# Fitting a minibinder to an EspG family protein

A tryptophan on one of the target's strands offers a binder both a broad aromatic ring and a hydrogen-bonding partner. The target is an ESAT-6 protein secretion system EspG family protein from Kutzneria, possibly a single domain of it, and the binder has 64 residues. All structures and binding outcomes here are computed predictions, not measurements.

Target: MLRERVELSMDALKAFWRWEGHDRMPSVLVSTVEWMDDDTRREADRQVLAELAGRGLLAGGGVSADVRATFQALTRPEVEVFGWISTPQRTSGVLAAAGGGEAALVVRSGEAAWLSPVRPDEVAEAVVAQLPAVPPAHGRSINVSEADFTGAAARPDGEEGFRGFGRQTESRDVRALKALLDEPVLGISQLWVAARGADGRLHQAETPITVRDTAEGRWLTQTTTASGQRWVIAAPAGPQLVTSKLHEILHSLG

Starting binder: MEEVIYDDGKKIVRIRRVEKDTLRVYAKVGNLEFPIIVVRRDGEISDEEFEEFKEELKFRAQLL

Co-folded model of the target and the binder:
Amino acid sequence: MLRERVELSMDALKAFWRWEGHDRMPSVLVSTVEWMDDDTRREADRQVLAELAGRGLLAGGGVSADVRATFQALTRPEVEVFGWISTPQRTSGVLAAAGGGEAALVVRSGEAAWLSPVRPDEVAEAVVAQLPAVPPAHGRSINVSEADFTGAAARPDGEEGFRGFGRQTESRDVRALKALLDEPVLGISQLWVAARGADGRLHQAETPITVRDTAEGRWLTQTTTASGQRWVIAAPAGPQLVTSKLHEILHSLG
Amino acid sequence: MEEVIYDDGKKIVRIRRVEKDTLRVYAKVGNLEFPIIVVRRDGEISDEEFEEFKEELKFRAQLL
């Protein structure tokens, strides 16, 4: 396990997936796919090894065991929490993953990446810690069915004779959700959860949680399915609520 | 090729098909522009799957 946070170039980060024989990185870390012939790849590997040497990450003629174990948690995860954290200043890709008794956090911004050690049971907390410092909003929780949100009539078909009027009465929660969604955003983050199933494949949850930062504070939104119906849920959110929701999703996957 | 799948004047969501196996989705909300999701498959994403995904994204875009 790494002892402290390390800055790496994106080329160095890409090399660890390449060296493990993976042709794809997590999407939050890479935006483009680059082809290399053998000579170009060897030169790229030489430059990465020189960078790692300069940072004290080589031992015994190769990548140290601590660095290798950390990267194996990222390249062969049992669980991961990841997403994009967007503010007016920047959009950062974040990934925290655990596997093989190790865990790590990677944060990408531009052409630089930071790799940090993480406790294996704290991958959700590690990602939440990367969110901007925004206090929770002061509103009340909102629960809206998909049908009510999309404007579909919630009334039996026999009431369709009232369709001649130009407006329908909206519930309090529908009005509150519309008002929330109309507020100017100061930041938006979407956080995803994935876990390895018994089939050996990594399964991603069907929907993310969304962290919405406004002048009035932070809201968490998500969609859930209950009794065959999709619901939109929004709540004022501190770090504990965001973390709790990520753990609920992790539990539901596994 | 990039396609606008949702635009209500406040929010714009774009989808780009990259290779035959990958979809990338980006949003602009106010002055924020950011990726939302990347879909990757082991094989080609069928046109039917692509159209179904676009309909789902129209709903999700409203919630950004």
């Amino acid at each position: 396990m790494l002892r402290e946070r390390v800055e790496l170039s994106m080329d160095a980060l890409k090399a660890f997936w390449r060296w493990e024989g993976h042709d794809r990185m997590p999407s939050v870390l890479v935006s483009t796919v680059e082809w290399m012939d053998d000579d170009t790849r060897r030169e790229a590997d030489r430059q990465v090894l020189a960078e790692l040497a300069g940072r004290g990450l080589l031992a015994g003629g190769g990548v140290s065991a601590d660095v290798r174990a950390t990267f194996q948690a990222l390249t062969r995860p049992e669980v991961e929490v990841f997403g994009w954290i967007s503010t007016p200043q920047r959009t950062s890709g974040v990934l925290a993953a655990a596997g093989g008794g190790e865990a790590a956090l990677v944060v990408r911004s531009g052409e630089a990446a930071w790799l940090s050690p993480v406790r294996p049971d704290e991958v959700a907390e590690a990602v939440v810690a990367q969110l901007p410092a925004v206090p929770p909003a002061h509103g009340r929780s909102i629960n809206v069915s998909e049908a009510d949100f999309t404007g579909a009539a919630a009334r039996p078909d026999g009431e369709e004779g009232f369709r001649g009027f130009g407006r329908q009465t909206e519930s309090r929660d529908v009005r509150a959700l519309k008002a929330l969604l109309d507020e100017p955003v100061l930041g938006i983050s979407q956080l995803w959860v994935a876990a390895r199933g018994a089939d050996g494949r990594l399964h991603q949850a069907e929907t993310p949680i969304t962290v919405r930062d406004t002048a009035e504070g932070r809201w968490l939104t998500q969609t859930t399915t209950a009794s065959g119906q999709r619901w939109v849920i929004a709540a004022p959110a501190g770090p504990q609520l965001v973390t709790s929701k990520l753990h609920e999703i992790l539990h539901s996957l596994g | 090729m990039e396609e606008v799948i949702y635009d209500d004047g406040k929010k714009i969501v774009r989808i780009r098909r990259v290779e035959k196996d990958t979809l990338r989705v980006y949003a602009k909300v106010g002055n924020l522009e950011f990726p939302i999701i990347v879909v990757r498959r082991d094989g080609e994403i069928s046109d039917e799957e692509f159209e179904e995904f676009k309909e789902e994204l129209k709903f999700r875009a409203q919630l950004l």

The binder's fourth strand runs past target W84, S86, I188 and W192, while its helix meets target F149 and R230. Each design changes the baseline, the best binder so far.

## 1. V29F and I37V

Binder V29 rests against target V185 and I188, and binder I37 against target W192. Compared with the baseline, this design shows a predicted loss of affinity.

F29 keeps V185 but leaves I188, and the shorter V37 hardly reaches W192. Thinner hydrophobic packing at either site could be responsible.

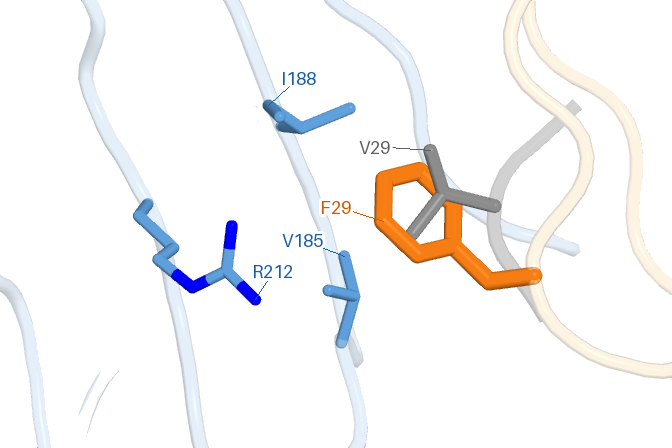
V29F near target V185, I188 and R212, with the old side chain gray, the new one orange and target residues blue. Here and below, any dashes link polar atoms that lie close in one sampled model; the text counts only contacts that most of the models share.

## 2. K11Y and D42M

Binder K11 lies near the like charge of target R212, and binder D42 has no steady target contact. The pair likely makes a far poorer binder than the baseline.

The model cannot place this binder confidently, so no contacts explain the result, and neither change can be singled out.

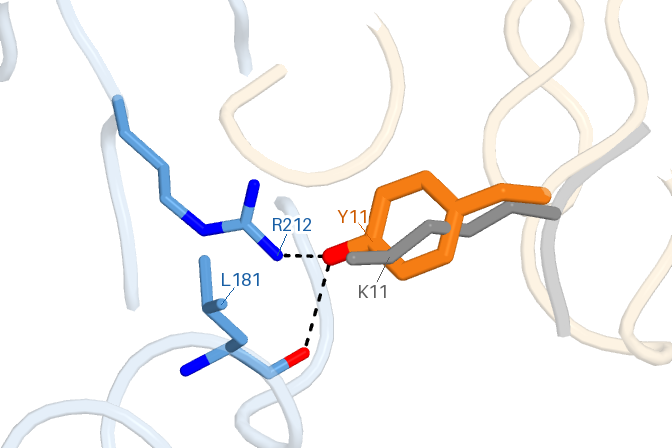
K11Y with target L181 and R212.

## 3. K10L

Binder K10, in a loop, forms a salt bridge with target D182. With K10L, the binder likely ranks alongside the baseline.

Leucine carries no charge and only grazes D182. The bridge seems dispensable, as ion pairs often are when water competes for them. K10 stays.

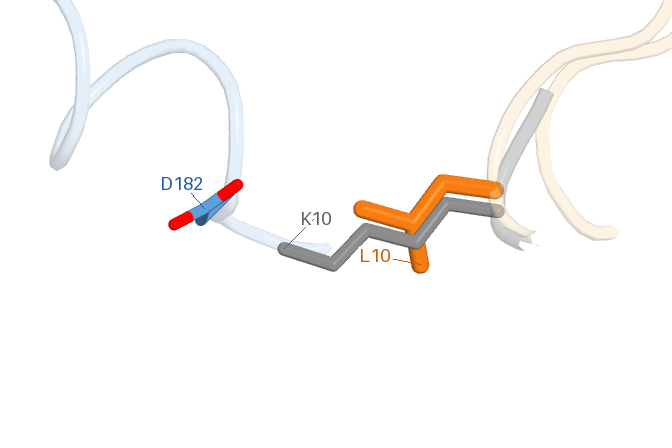
K10L beside target D182.

## 4. L32F and L63H

Binder L32 nestles among target T87, P88, V185, G187 and I188, while L63, on the binder's helix, touches target F149 and V232. The predicted outcome against the baseline is a large loss.

F32 gains target S86 and L186, but both it and binder V29 lose I188. H63 keeps its neighbors and hydrogen-bonds to target T223. The larger ring may disturb the fit at 32, or histidine may be too polar for its greasy surroundings.

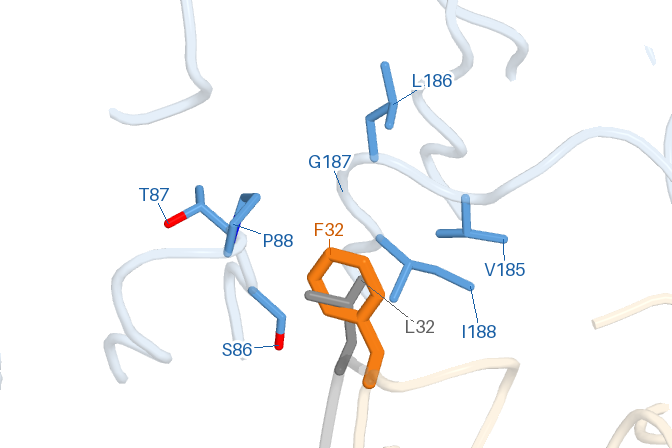
L32F among target S86, T87, P88 and V185 through I188.

## 5. P35K and F59E

Binder P35 lies against target W84, and binder F59 against target E146, F149 and R230. The expected effect on target engagement is a steep decline.

K35 still touches W84. E59 forms a salt bridge with R230 but gives up the aromatic packing and brings a negative charge where F59 met E146. That trade plausibly hurts, although replacing the rigid proline may contribute too.

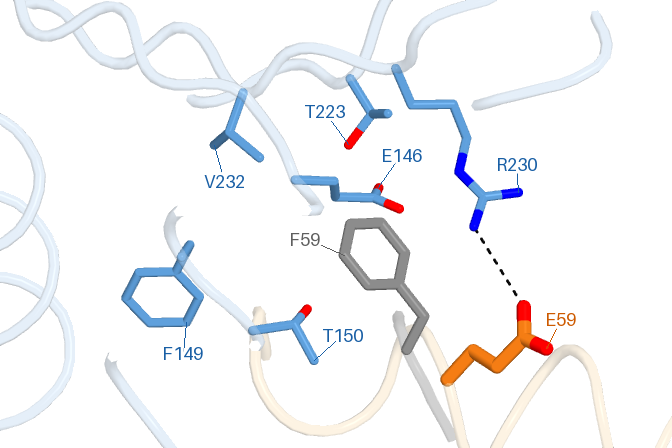
F59E with target E146, F149 and R230.

## 6. V38I and L64R

Binder V38 touches target S27, and the binder's terminal L64 hydrogen-bonds through its backbone to target R212. Relative to the baseline, predicted affinity falls sharply.

No reliable pose emerges. Arginine beside R212 could be repelled, but this is conjecture, and V38I may share the cost.

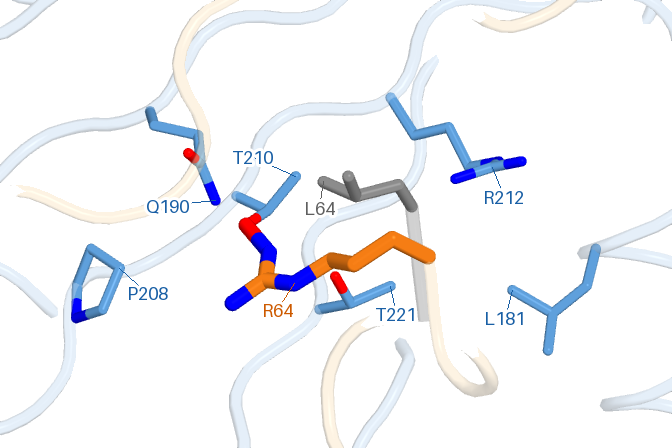
L64R near target L181, Q190 and R212.

## 7. R40Q

Binder R40 leans on target R24 despite their like charges and hydrogen-bonds to the backbone of target M25. R40Q is likely on par with the baseline.

Q40 still touches R24, without the repulsion or the hydrogen bond. The two effects may cancel, and R40 stays.

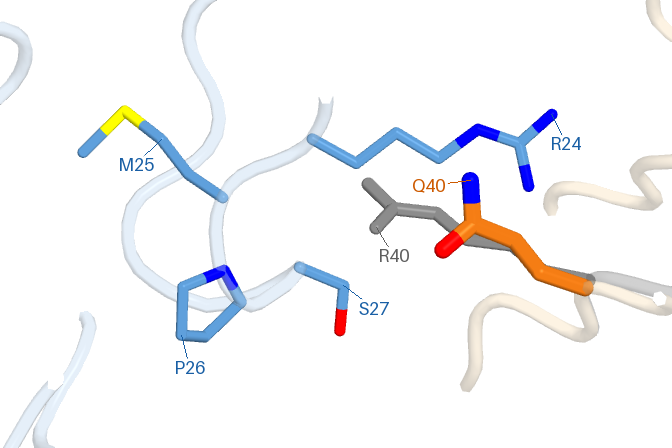
R40Q beside target R24 through S27.

## 8. I12V and F34T

Binder I12 makes no steady target contact, while F34, on the binder's fourth strand, sits against target S86 and I188. With both changes, the binder likely ranks above the baseline.

T34 hydrogen-bonds to S86, and binder I36 now reaches target Q190. A small, strand-favoring residue with a hydroxyl may suit the serine better than a bulky ring does. V12 makes no steady contact either, but an indirect contribution remains possible. Both changes enter the baseline.

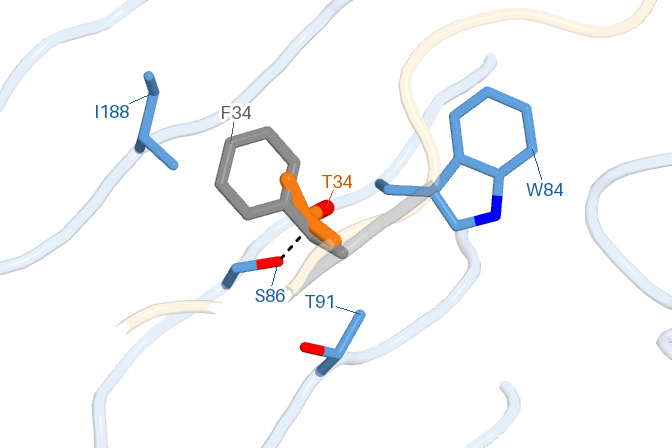
F34T with target W84, S86, T91 and I188.

## 9. R24L

The binder's own R24, on its third strand, touches target S31 and hydrogen-bonds to its backbone. The predicted outcome against the baseline is a wash.

Binder L24 has no steady target contact, suggesting that the link to S31 adds little. The arginine stays.

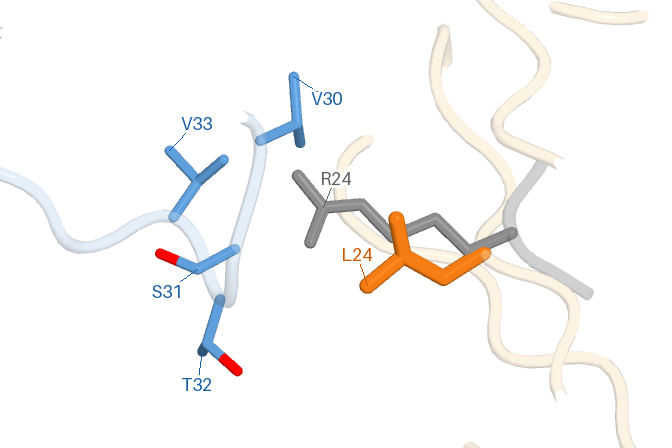
Binder R24L near target V30 through V33.

## 10. E56D and L64Q

Binder E56 forms a salt bridge with target R230. In this baseline, binder L64 touches target I188 as well as bonding to target R212. The pair is predicted to weaken target engagement.

D56 preserves the bridge. Q64 keeps the backbone bond but exchanges I188 for a hydrogen bond to target Q190. That lost packing is a candidate cause, though this pair cannot establish it.

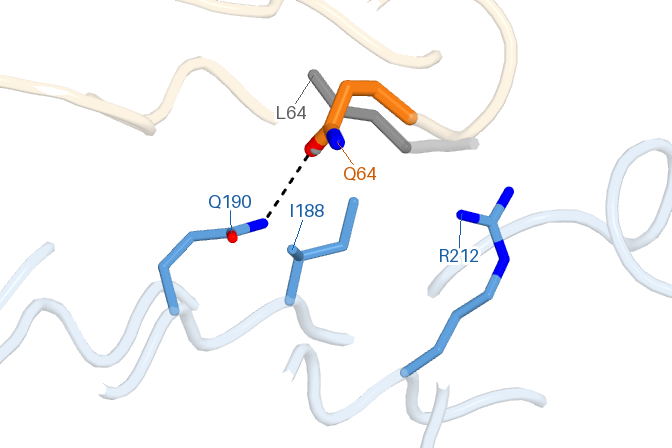
L64Q with target I188, Q190 and R212.

## 11. I36L

Binder I36 touches target Q190 and makes a backbone hydrogen bond to target W192. Compared with the baseline, I36L shows no appreciable change in predicted affinity.

Leucine keeps both interactions, so this site appears to accept either hydrophobic shape. I36 stays.

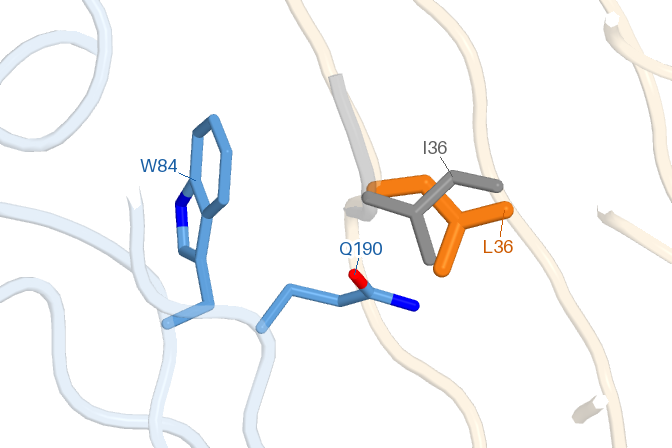
I36L beside target W84 and Q190.

## 12. L64Q

Here only binder L64, the residue against target I188 and R212, changes. L64Q likely gives a poorer binder than the baseline.

Glutamine again bonds to target Q190 and leaves I188, so it could account for design 10 without E56D. A hydrogen bond that must displace water seems to repay less than leucine's hydrophobic contact.

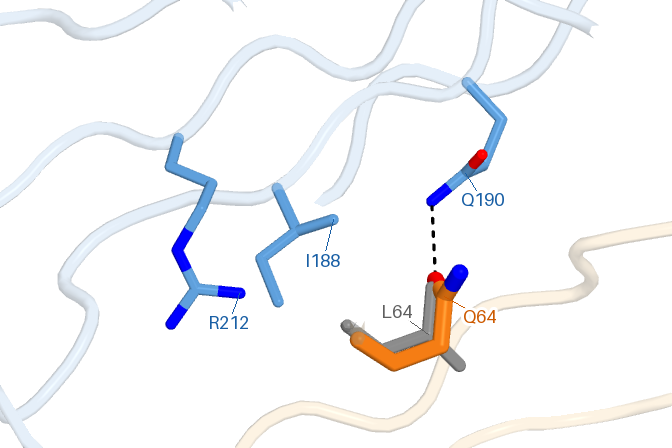
L64Q alone, with target I188, Q190 and R212.

## 13. Q62F

Binder Q62, on the helix, rests against target F149. With Q62F, the binder likely ranks below the baseline.

F62 retains F149 and adds target A153. The contacts do not explain the loss, a reminder that touching more surface need not help.

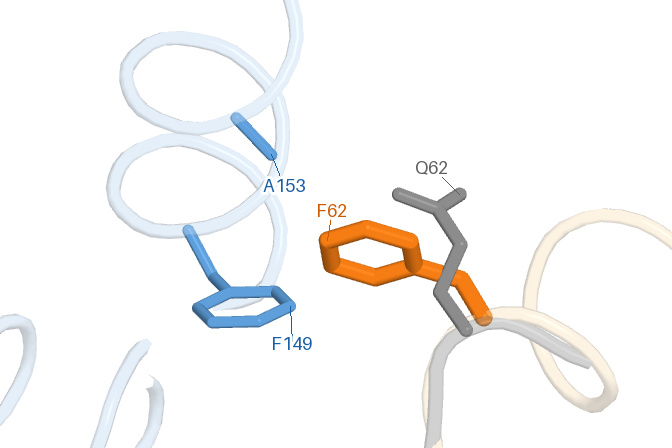
Q62F with target F149 and A153.

## 14. K11H

In this baseline, binder K11 just brushes target L181. The predicted outcome for K11H, set against the baseline, is a loss.

H11 has no steady target contact, and so small a difference explains little. With tyrosine in design 2, it hints that a flexible lysine suits this position better than a ring.

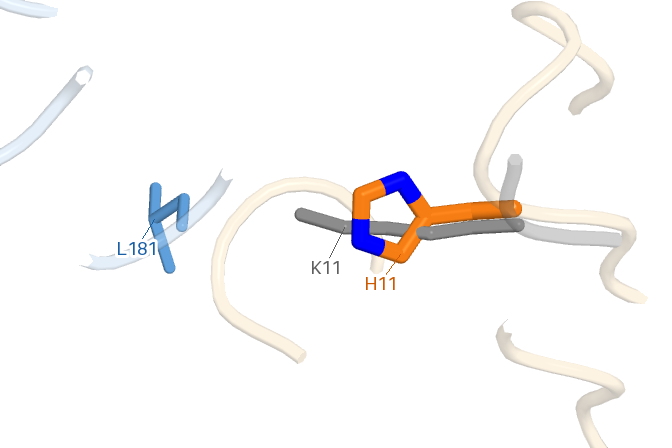
K11H near target L181.

## 15. I37Q

Binder I37 lies against target W192. The expected effect of I37Q on target engagement is an improvement.

Q37 remains against W192, and binder R60 now packs there too, giving up its hydrogen bond to the backbone of target E206. A longer side chain without a branch near the backbone may lie along the tryptophan and leave room for R60. I37Q joins the baseline.

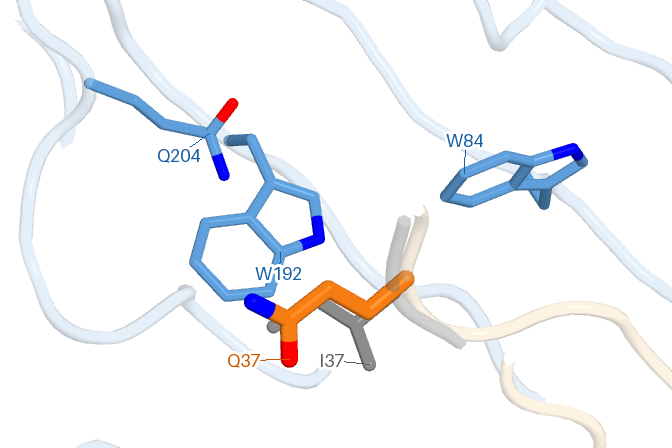
I37Q with target W84, W192 and Q204.

## 16. I36E and L63M

Binder I36 contacts target Q190 and W192, while binder L63 touches target F149 and V232. Compared with the baseline, the pair shows a large predicted loss of affinity.

E36 loses Q190 and the backbone bond to W192, merely skimming target W84, and binder T34 loses its bond to target S86. M63 keeps its contacts and adds target L177. A charge that dislodges the strand is the likelier cause, although methionine is not tested alone.

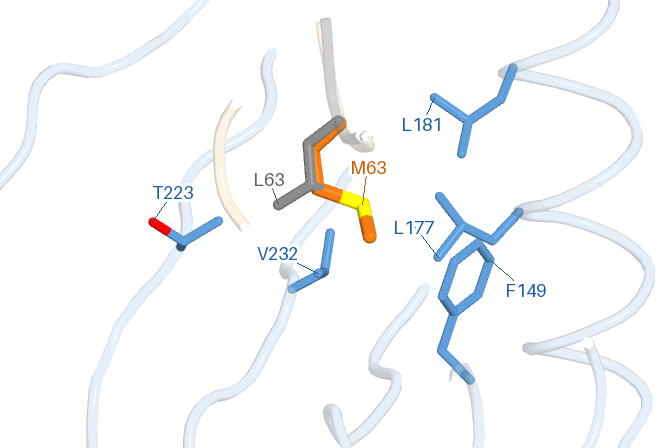
L63M among target F149, L177 and V232.

## 17. L32I and Q37M

Binder L32 sits between target P88, V185 and their neighbors, and binder Q37 lies on target W192. The pair is likely on par with the baseline.

I32 keeps leucine's contacts, including target I188, and adds target S86 and L186. M37 stays on W192, though binder R60 leaves it. Unless the changes offset each other, side-chain shape at 37 may matter more than polarity or the R60 contact. Neither change is kept.

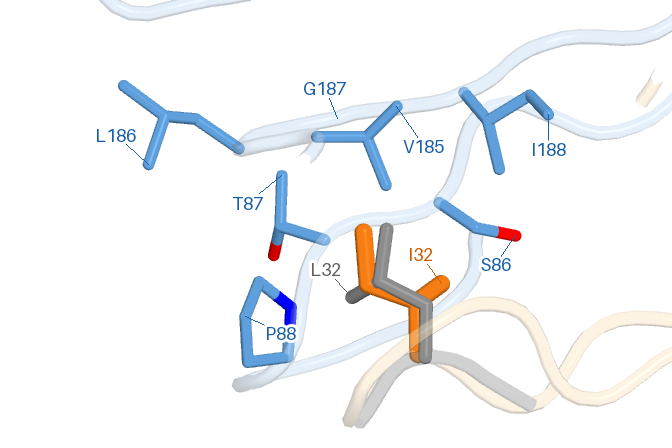
L32I among target S86, T87, P88 and V185 through I188.

## 18. R40Q

Binder R40 now touches target S27 as well as target R24 and M25. With R40Q, the binder likely ranks alongside the baseline.

Q40 keeps only R24, and binder D42 loses a salt bridge to target R201. As in design 7, relief from repulsion may balance the lost contacts. R40 stays.

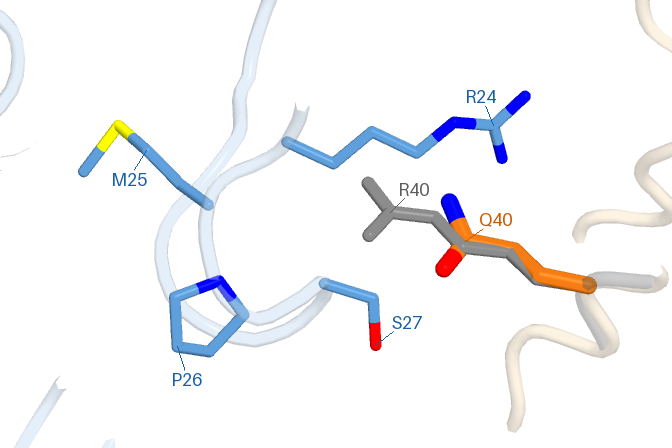
R40Q with target R24, M25, P26 and S27.

## What the predictions favor

The best binder is design 15, which carries I12V, F34T and I37Q. It has a confidently modeled interface and is predicted to bind far better than the start.

Final binder: MEEVIYDDGKKVVRIRRVEKDTLRVYAKVGNLETPIQVVRRDGEISDEEFEEFKEELKFRAQLL

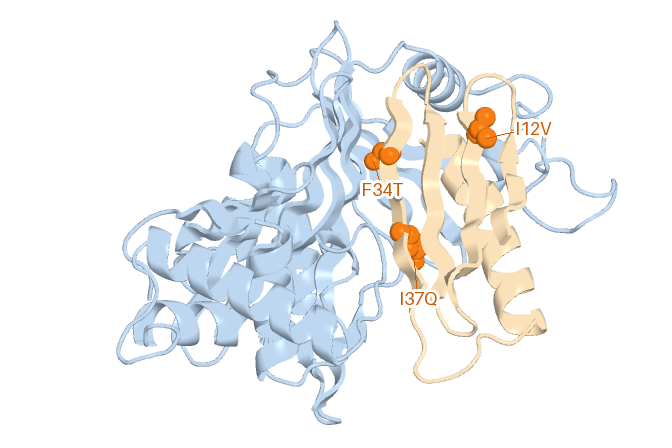
The final complex, with the target pale blue, the binder pale orange and side chains that differ from the start as orange spheres.

Along the binder's fourth strand, the predictions favor an aliphatic residue at 32 near target I188, threonine at 34 facing target S86 (tested with I12V), and isoleucine or leucine at 36, whose backbone bonds to target W192. Position 37 seems to suit a long, flexible side chain against that tryptophan: glutamine, or possibly methionine.

At the binder's helical end, they favor keeping F59 and L63 against target F149, Q62 beside them, and L64 against target I188. Binder positions 10, 24 and 40 tolerate the uncharged replacements tried.

The clearest changes to avoid are histidine at 11, phenylalanine at 62 and glutamine at 64, each predicted to weaken binding alone. Glutamate at 36 or 59 and phenylalanine at 29 or 32 are suspect, though tested only in pairs. Across these models, a new hydrogen bond or salt bridge seldom makes up for lost hydrophobic packing.